# Helical minibinder mutations against a Rotaria kinesin light chain

Target, a Rotaria kinesin light chain or one domain of it: MGEYSKALEYFQKALEIREKSLPSNHPDMVTIYSSIGSVHVKMEQYLKALEFYQKVLEIQQKTLSLDDHNLAITYHNIALTHYNMEEHSKALEFFKKTLEIREKSLPPNHPDMAALYYYIGSVYHHMKEDSIALSFFERAVEIGQLSLPENDSNLELYRQHLHELQHGL

Starting minibinder, 69 residues: SKSREEIEREKEGIAEFVIRFAQLVPRKAKSEEDLKKADKFLREFNRLMNEGYDEEKMEELIRRLRAAR

Co-folded model of the target and the binder:
């Protein structure tokens, strides 16, 4: 924990140097804001993470097309942050925004689609919508089996949750 | 779900990357060109954070970051 706090102090110094070269709303600021946000997530500082991801989103909404894959990454990170906060409705809102873009831009059997279906299923399961959750877990496993190695840890996780739901565990 | 040991190693790798990157920035990033070179490391870091932590890839990224000093 102290090591992360020290690391974030160093990131703040790097941010300050960057802000001397670029305005805060410059597209090149997206990279360091995203980095800082993700470190805050690992520290379980979710409100701080959302603050930085909001800065990223504000830039990208002005500079990227609505279907841009980088915008989908930002929506996904915001969704995961809300998911970790157990804010189910907000997590689902942003996962659906992610899904809308990725369905247009990724192959249907892409491993990122499997991960997204898994998270959507997990949200519905937490909301006690188990029949809906089941269908999303089934899609996650189906795609994962086509796109991931047999012993992949994510595929095993998807299979575990599908099995648990099928058997009332 | 990751073991406590895996989580701890992940935290150590992330912290080391951040510290090393921040040490590079004051020494090398005096111009926009230098910042763009440093951004390559940030983009790779972001990919690891977004796509699932891979300890071997993080160790290689840190190794390359040390060599850039």
């Amino acid at each position: 924990m102290g090591e992360y706090s020290k690391a974030l102090e160093y990131f703040q110094k790097a941010l300050e140097i960057r802000e001397k070269s670029l305005p805060s709303n410059h597209p090149d600021m997206v990279t360091i804001y995203s980095s800082i946000g993700s470190v805050h997530v690992k520290m379980e500082q979710y409100l701080k993470a959302l603050e930085f991801y909001q800065k990223v989103l504000e830039i990208q909404q002005k500079t990227l097309s609505l279907d841009d894959h980088n915008l989908a990454i930002t929506y996904h990170n915001i969704a995961l942050t809300h998911y970790n906060m157990e804010e189910h409705s907000k997590a689902l809102e942003f996962f659906k925004k992610t899904l809308e873009i990725r369905e247009k831009s990724l192959p249907p059997n892409h491993p990122d689609m499997a991960a997204l279906y898994y998270y959507i299923g997990s949200v519905y399961h937490h909301m006690k919508e188990d029949s809906i959750a089941l269908s999303f877990f089934e899609r996650a496993v189906e795609i994962g089996q086509l796109s991931l190695p047999e012993n992949d840890s994510n595929l095993e996780l998807y299979r575990q949750h599908l099995h648990e739901l099928q058997h009332g565990l | 779900s990751k073991s406590r040991e895996e989580i701890e190693r992940e935290k150590e790798g992330i912290a080391e990357f951040v510290i090393r990157f921040a040490q590079l920035v004051p020494r090398k990033a005096k111009s926009e060109e230098d910042l763009k070179k440093a951004d390559k490391f940030l983009r790779e870091f972001n990919r690891l954070m977004n796509e699932g932590y891979d300890e071997e890839k993080m160790e290689e990224l840190i190794r390359r970051l040390r060599a850039a000093r």

The site is helical. Binder helix 1 covers a largely hydrophobic strip, including target Tyr4, Ala7, Tyr10 and Phe11. Helix 2 runs from target Arg18 across a more polar patch around Thr31, Ser35 and Asn77. All structures and outcomes here are computed, not measured.

Each step mutates the reference, meaning the best design so far. Residues are the binder's unless assigned to the target.

## Ile19→Arg, Asn46→Gln

With Ile19→Arg and Asn46→Gln in place, the binder is predicted to match the reference, which stays. Arg19 keeps target Tyr10 but loses Ala7. Gln46 trades hydrogen bonds to the target backbone for one to target Ser38, so gains and losses may cancel.

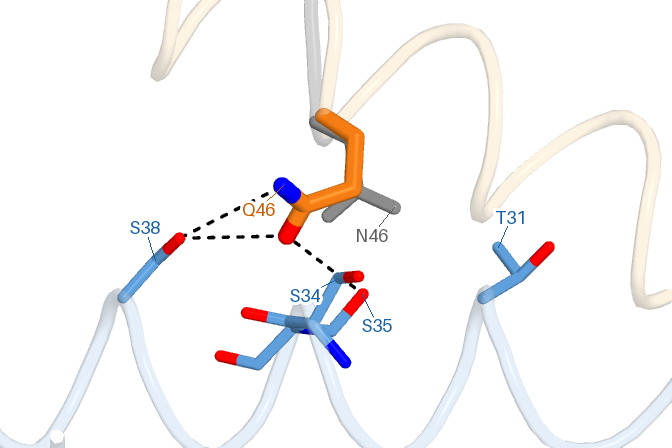
Asn46→Gln (old side chain gray, new orange) beside target Thr31, Ser35 and Ser38 (blue). Dashes in these pictures mark polar contacts in a single prediction; only those that persist from model to model count as bonds in the text.

## Glu32→Lys, Leu42→Ala

The Glu32→Lys, Leu42→Ala variant is expected to associate less readily than the reference, and cannot be placed reliably. Glu32 only grazes the target, whereas Leu42 nestles against target Phe11, Thr31 and Ile32, so lost hydrophobic bulk is the likelier cause.

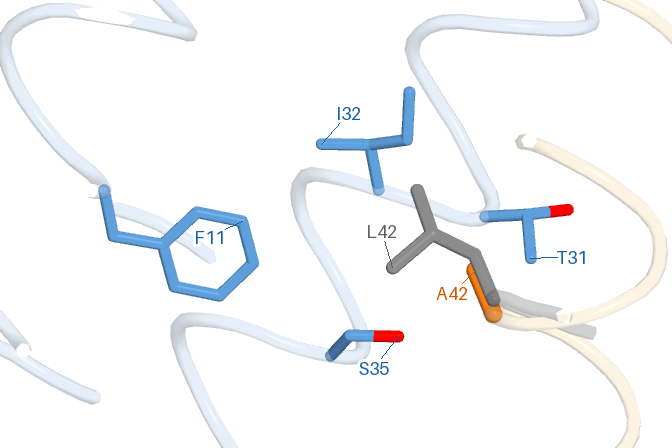
Leu42→Ala beside target Phe11, Thr31 and Ile32.

## Glu10→Asp, Lys11→Pro, Leu35→Asn

With Glu10→Asp, Lys11→Pro and Leu35→Asn, the modelled complex seems more loosely bound. Its geometry is uncertain, but proline may disrupt helix 1, aspartate may fall short of target Lys42, and asparagine may lose leucine's packing against target Arg18.

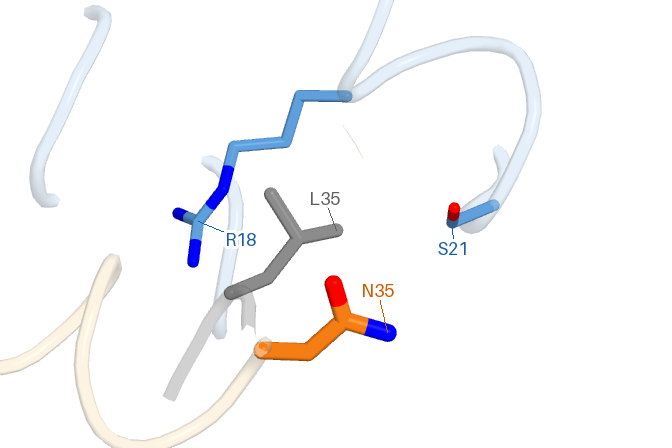
Leu35→Asn, overlaid on the earlier pose, beside target Arg18 and Ser21.

## Ala15→Val, Val18→Ile, Ile19→Arg

With Ala15→Val, Val18→Ile and Ile19→Arg, the binder is predicted to outperform the reference, and all three carry forward. Val15 still meets target Glu3, Ile18 keeps target Ala7 and Phe11, and Arg19 retains only target Tyr10. Slightly larger side chains at 15 and 18 may fill the space better, though neither is tested alone.

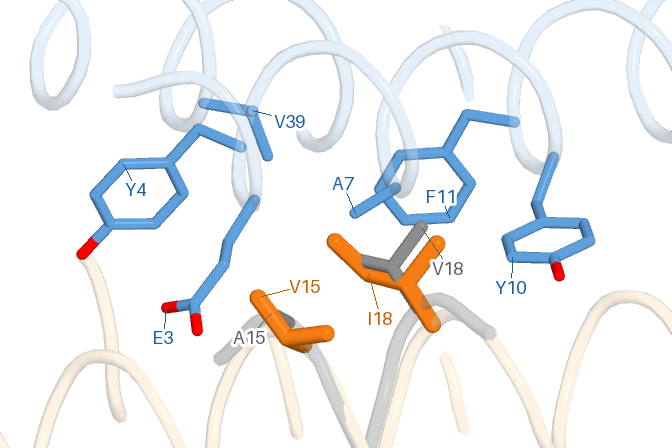
Val18→Ile and Ala15→Val beside target Glu3, Ala7 and Phe11.

## Arg19→His, Leu42→Ser, Asn46→Gln

The Arg19→His, Leu42→Ser, Asn46→Gln variant is expected to associate far less readily, and no dependable pose emerges. Serine, like alanine, probably cannot replace leucine against target Phe11 and Ile32, although the other mutations may contribute.

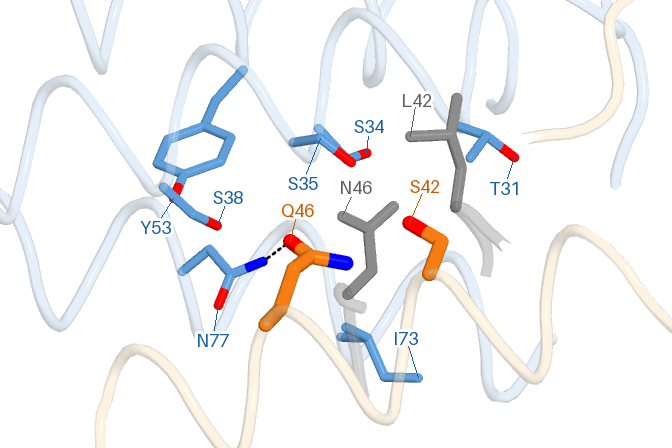
Asn46→Gln and Leu42→Ser beside target Thr31, Ser35 and Asn77.

## Asn46→Gln, Gly52→Pro

With Asn46→Gln and Gly52→Pro, the modelled complex seems more tightly bound, making this the reference. Gln46 reaches beyond asparagine's partners, target Thr31 and Ser35, to hydrogen-bond with target Ser38 and Asn77. Where Gly52 has no lasting contact, Pro52 rests against target Tyr118, Tyr119, Asn154 and Leu157. This new packing, perhaps with a stiffer loop, could explain the gain, but neither mutation is isolated.

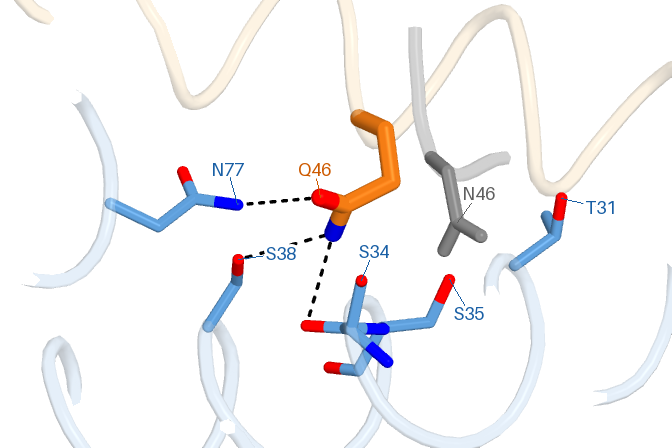
Asn46→Gln beside target Ser34, Ser38 and Asn77.

## Gln46→Glu, Asn50→Tyr

With Gln46→Glu and Asn50→Tyr, the binder is predicted to fall far below the reference. The pose changes: both residues now meet target Thr31, and Glu46 pairs with target Arg18. Their former hydrogen bonds to target Ser38, His76, Asn77 and Arg102 disappear, suggesting that the two amides help position helix 2.

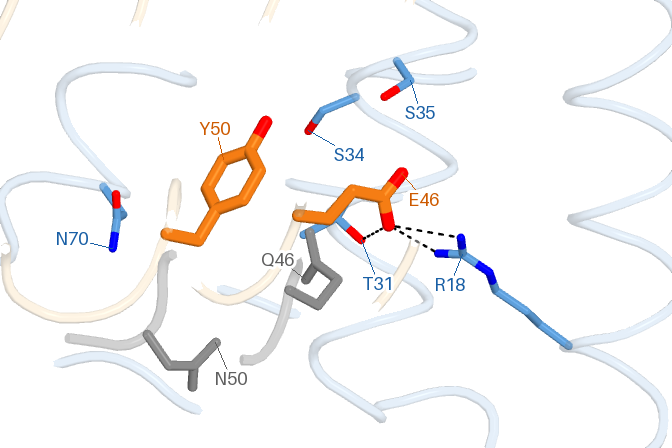
Gln46→Glu and Asn50→Tyr near target Arg18 and Thr31, with the old binder overlaid on the new pose.

## Arg43→Asn, Gln46→His, Arg47→Glu

The Arg43→Asn, Gln46→His, Arg47→Glu variant is expected to associate much less readily. Positions 43 and 47 make little contact either way. His46 leans on target Thr31 without glutamine's hydrogen bonds, a plausible source of the loss.

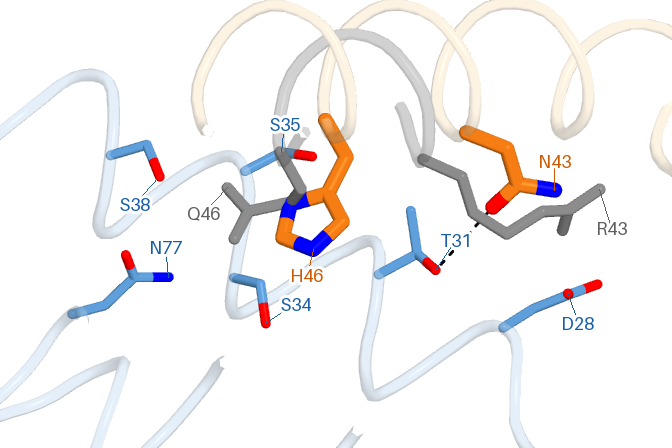
Gln46→His and Arg43→Asn beside target Asp28, Thr31 and Ser38.

## Ser1→Gln, Arg27→Trp, Phe45→Tyr

With Ser1→Gln, Arg27→Trp and Phe45→Tyr, the modelled complex seems far looser, with no trustworthy pose. Ser1 has no stable partner. Tyrosine's hydroxyl may fit poorly where Phe45 meets target Ser35 and Val39, or tryptophan may crowd Arg27's neighbour, target Ile17.

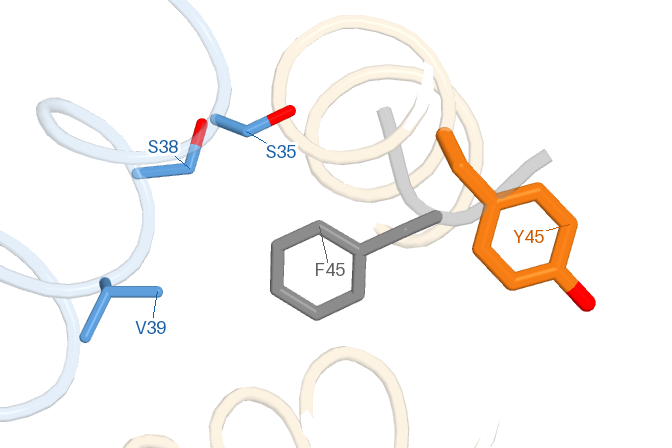
Phe45→Tyr, overlaid on the earlier pose, beside target Ser35, Ser38 and Val39.

## Glu10→Ala, Lys11→Thr, Glu51→Gln

With Glu10→Ala, Lys11→Thr and Glu51→Gln, the binder is predicted to trail the reference by a wide margin. Helix 1 loses its salt bridges to target Lys42 and Glu44, which may outweigh Thr11's new hydrogen bond to target Tyr4. In the loop, position 51 switches its hydrogen bond from target Asn154 to Asp112.

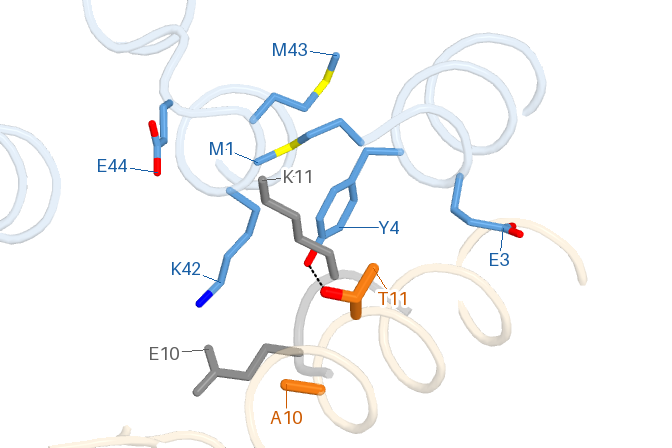
Lys11→Thr and Glu10→Ala beside target Tyr4, Lys42 and Glu44.

## Lys11→Phe, Glu51→Tyr

The Lys11→Phe, Glu51→Tyr variant is expected to associate far less readily. Phe11 keeps target Tyr4 but loses Met43 and Glu44. Tyr51 gives up the hydrogen bond to target Asn154 while gaining target Pro111, Asp112 and Ala115. These exchanges do not clearly explain so large a drop.

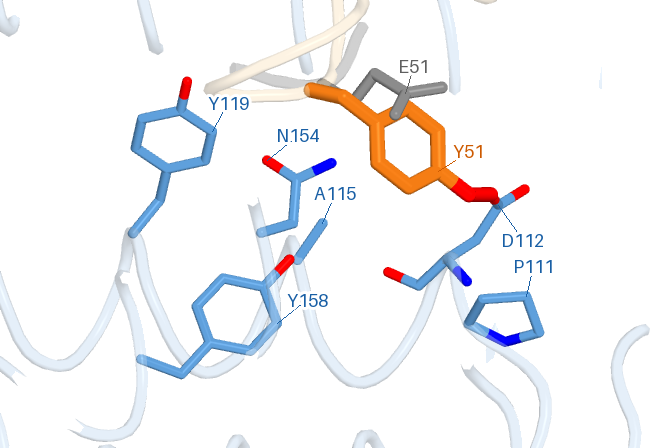
Glu51→Tyr beside target Pro111, Asp112 and Asn154.

## Lys11→Asn, Glu12→Tyr, Pro26→His

With Lys11→Asn, Glu12→Tyr and Pro26→His, the modelled complex seems tighter, and all three join the reference. Asn11 exchanges the salt bridge to target Glu44 for a hydrogen bond to target Tyr4, while Ile14, Val15 and Ile18 gain packing. Tyr12 and His26 hardly engage the target, though removing proline may steady helix 1. Individual contributions remain unresolved.

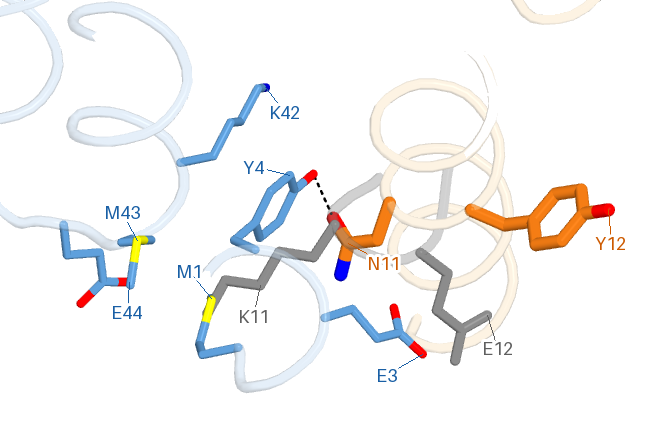
Lys11→Asn and Glu12→Tyr beside target Tyr4, Met43 and Glu44.

## Ile18→Leu, Arg19→Glu, Lys36→Glu

With Ile18→Leu, Arg19→Glu and Lys36→Glu, the binder is predicted to underperform the reference. Leu18 picks up target Val39 and Glu19 meets target Ala7, but both leave target Tyr10. Uncovering that ring may be the cost, as position 36 stays peripheral.

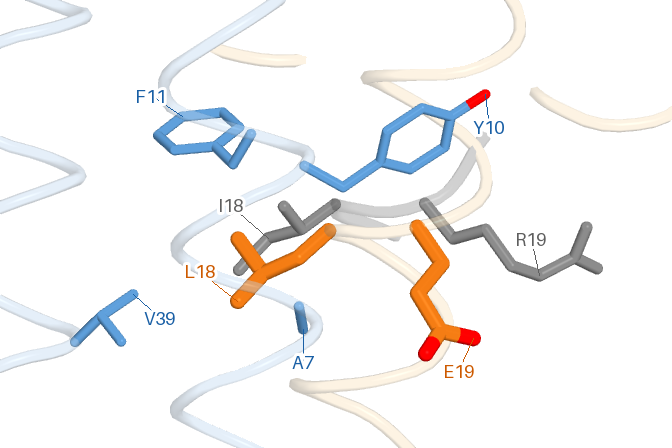
Ile18→Leu and Arg19→Glu beside target Ala7, Tyr10 and Val39.

## Glu32→Asp, Gln46→His

The Glu32→Asp, Gln46→His variant is expected to associate much less readily. The shorter Asp32 loses a salt bridge to target Arg18 and a hydrogen bond to target Ser21. His46 lacks glutamine's bonds to target Ser35, Ser38 and Asn77. Either loss could loosen helix 2.

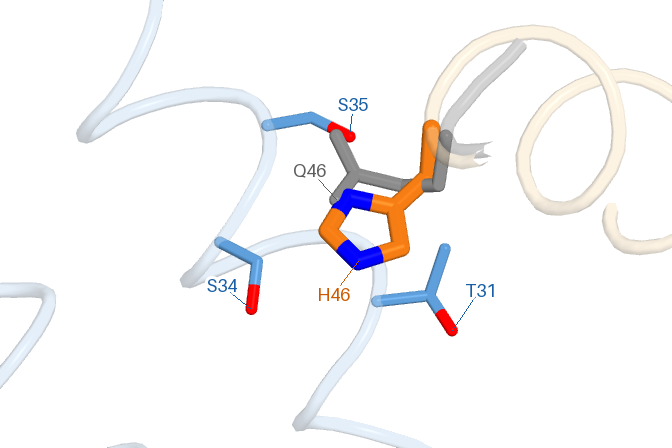
Gln46→His near target Thr31, Ser34 and Ser35, with the old binder overlaid on the new pose.

## Val15→Leu, Gln46→Glu, Glu51→Leu

With Val15→Leu, Gln46→Glu and Glu51→Leu, the modelled complex seems far more loosely bound. Leu15 keeps valine's partners, while Leu51 loses the hydrogen bond to target Asn154. Glu46 still touches target Ser34 but forms none of glutamine's hydrogen bonds, perhaps because its carboxylate cannot donate them.

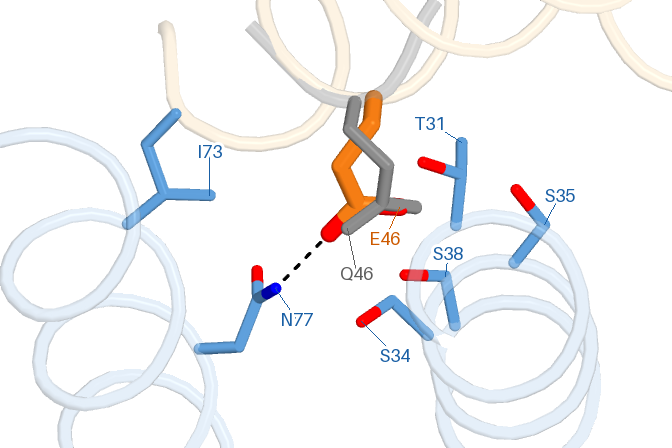
Gln46→Glu beside target Ser34, Ser38 and Asn77.

## Ile18→Phe, Gln46→Tyr

With Ile18→Phe and Gln46→Tyr, the binder is predicted to fare far worse than the reference, and its placement is unresolved. The rings may be too bulky, at 18 against target Ala7, Tyr10 and Phe11, and at 46 among the target's serines.

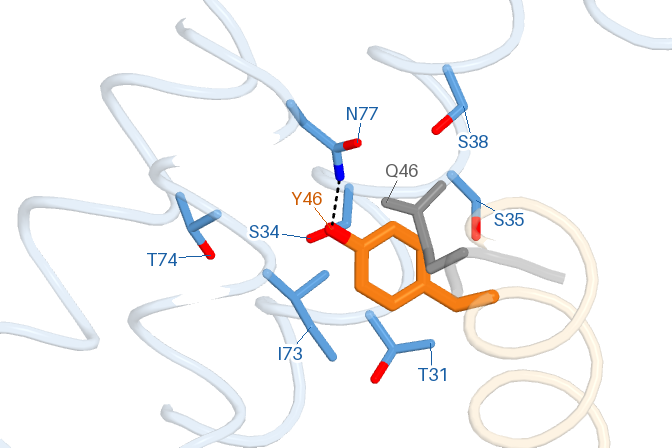
Gln46→Tyr beside target Ser35, Ser38 and Asn77.

## The accumulated mutations

The best design, predicted to be far better than the start, carries Lys11→Asn, Glu12→Tyr, Ala15→Val, Val18→Ile, Ile19→Arg, Pro26→His, Asn46→Gln and Gly52→Pro.

Its sequence: SKSREEIERENYGIVEFIRRFAQLVHRKAKSEEDLKKADKFLREFQRLMNEPYDEEKMEELIRRLRAAR

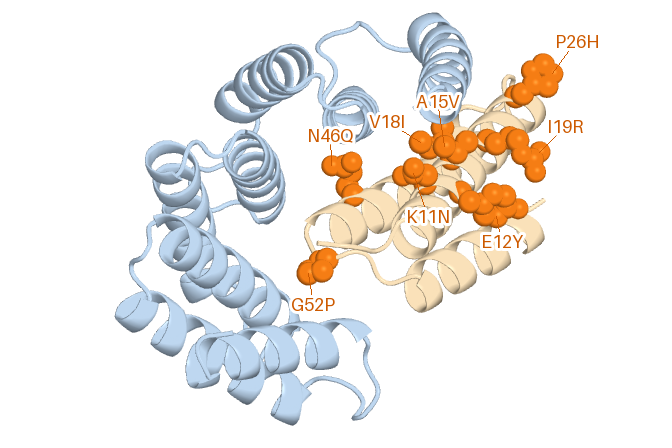
The final complex, with the target pale blue, the binder pale orange and mutated side chains as orange spheres.

## What this target wants

Because mutations come in groups, single-position preferences are inferences. On helix 1, the predictions favor medium-sized branched residues, Val15 and Ile18, along the target strip from Tyr4 to Phe11, with target Tyr10 kept covered. Asn11 hydrogen-bonds to target Tyr4 and Glu10 pairs with target Lys42, while bridges to target Glu44 appear dispensable.

On helix 2, they favor hydrophobic Leu42 and Phe45, acids at 32 and 39 that reach target Arg18, and neutral amides at 46 and 50 for the polar patch around target Ser35, Ser38 and Asn77. In the following loop, they favor Glu51 bonding to target Asn154 and Pro52 against target Tyr118 and Tyr119.

They disfavor designs with a small residue at 42, glutamate or a ring at 46, or proline at 11. Extra aromatic bulk at the interface is no dependable gain, even when it adds contacts.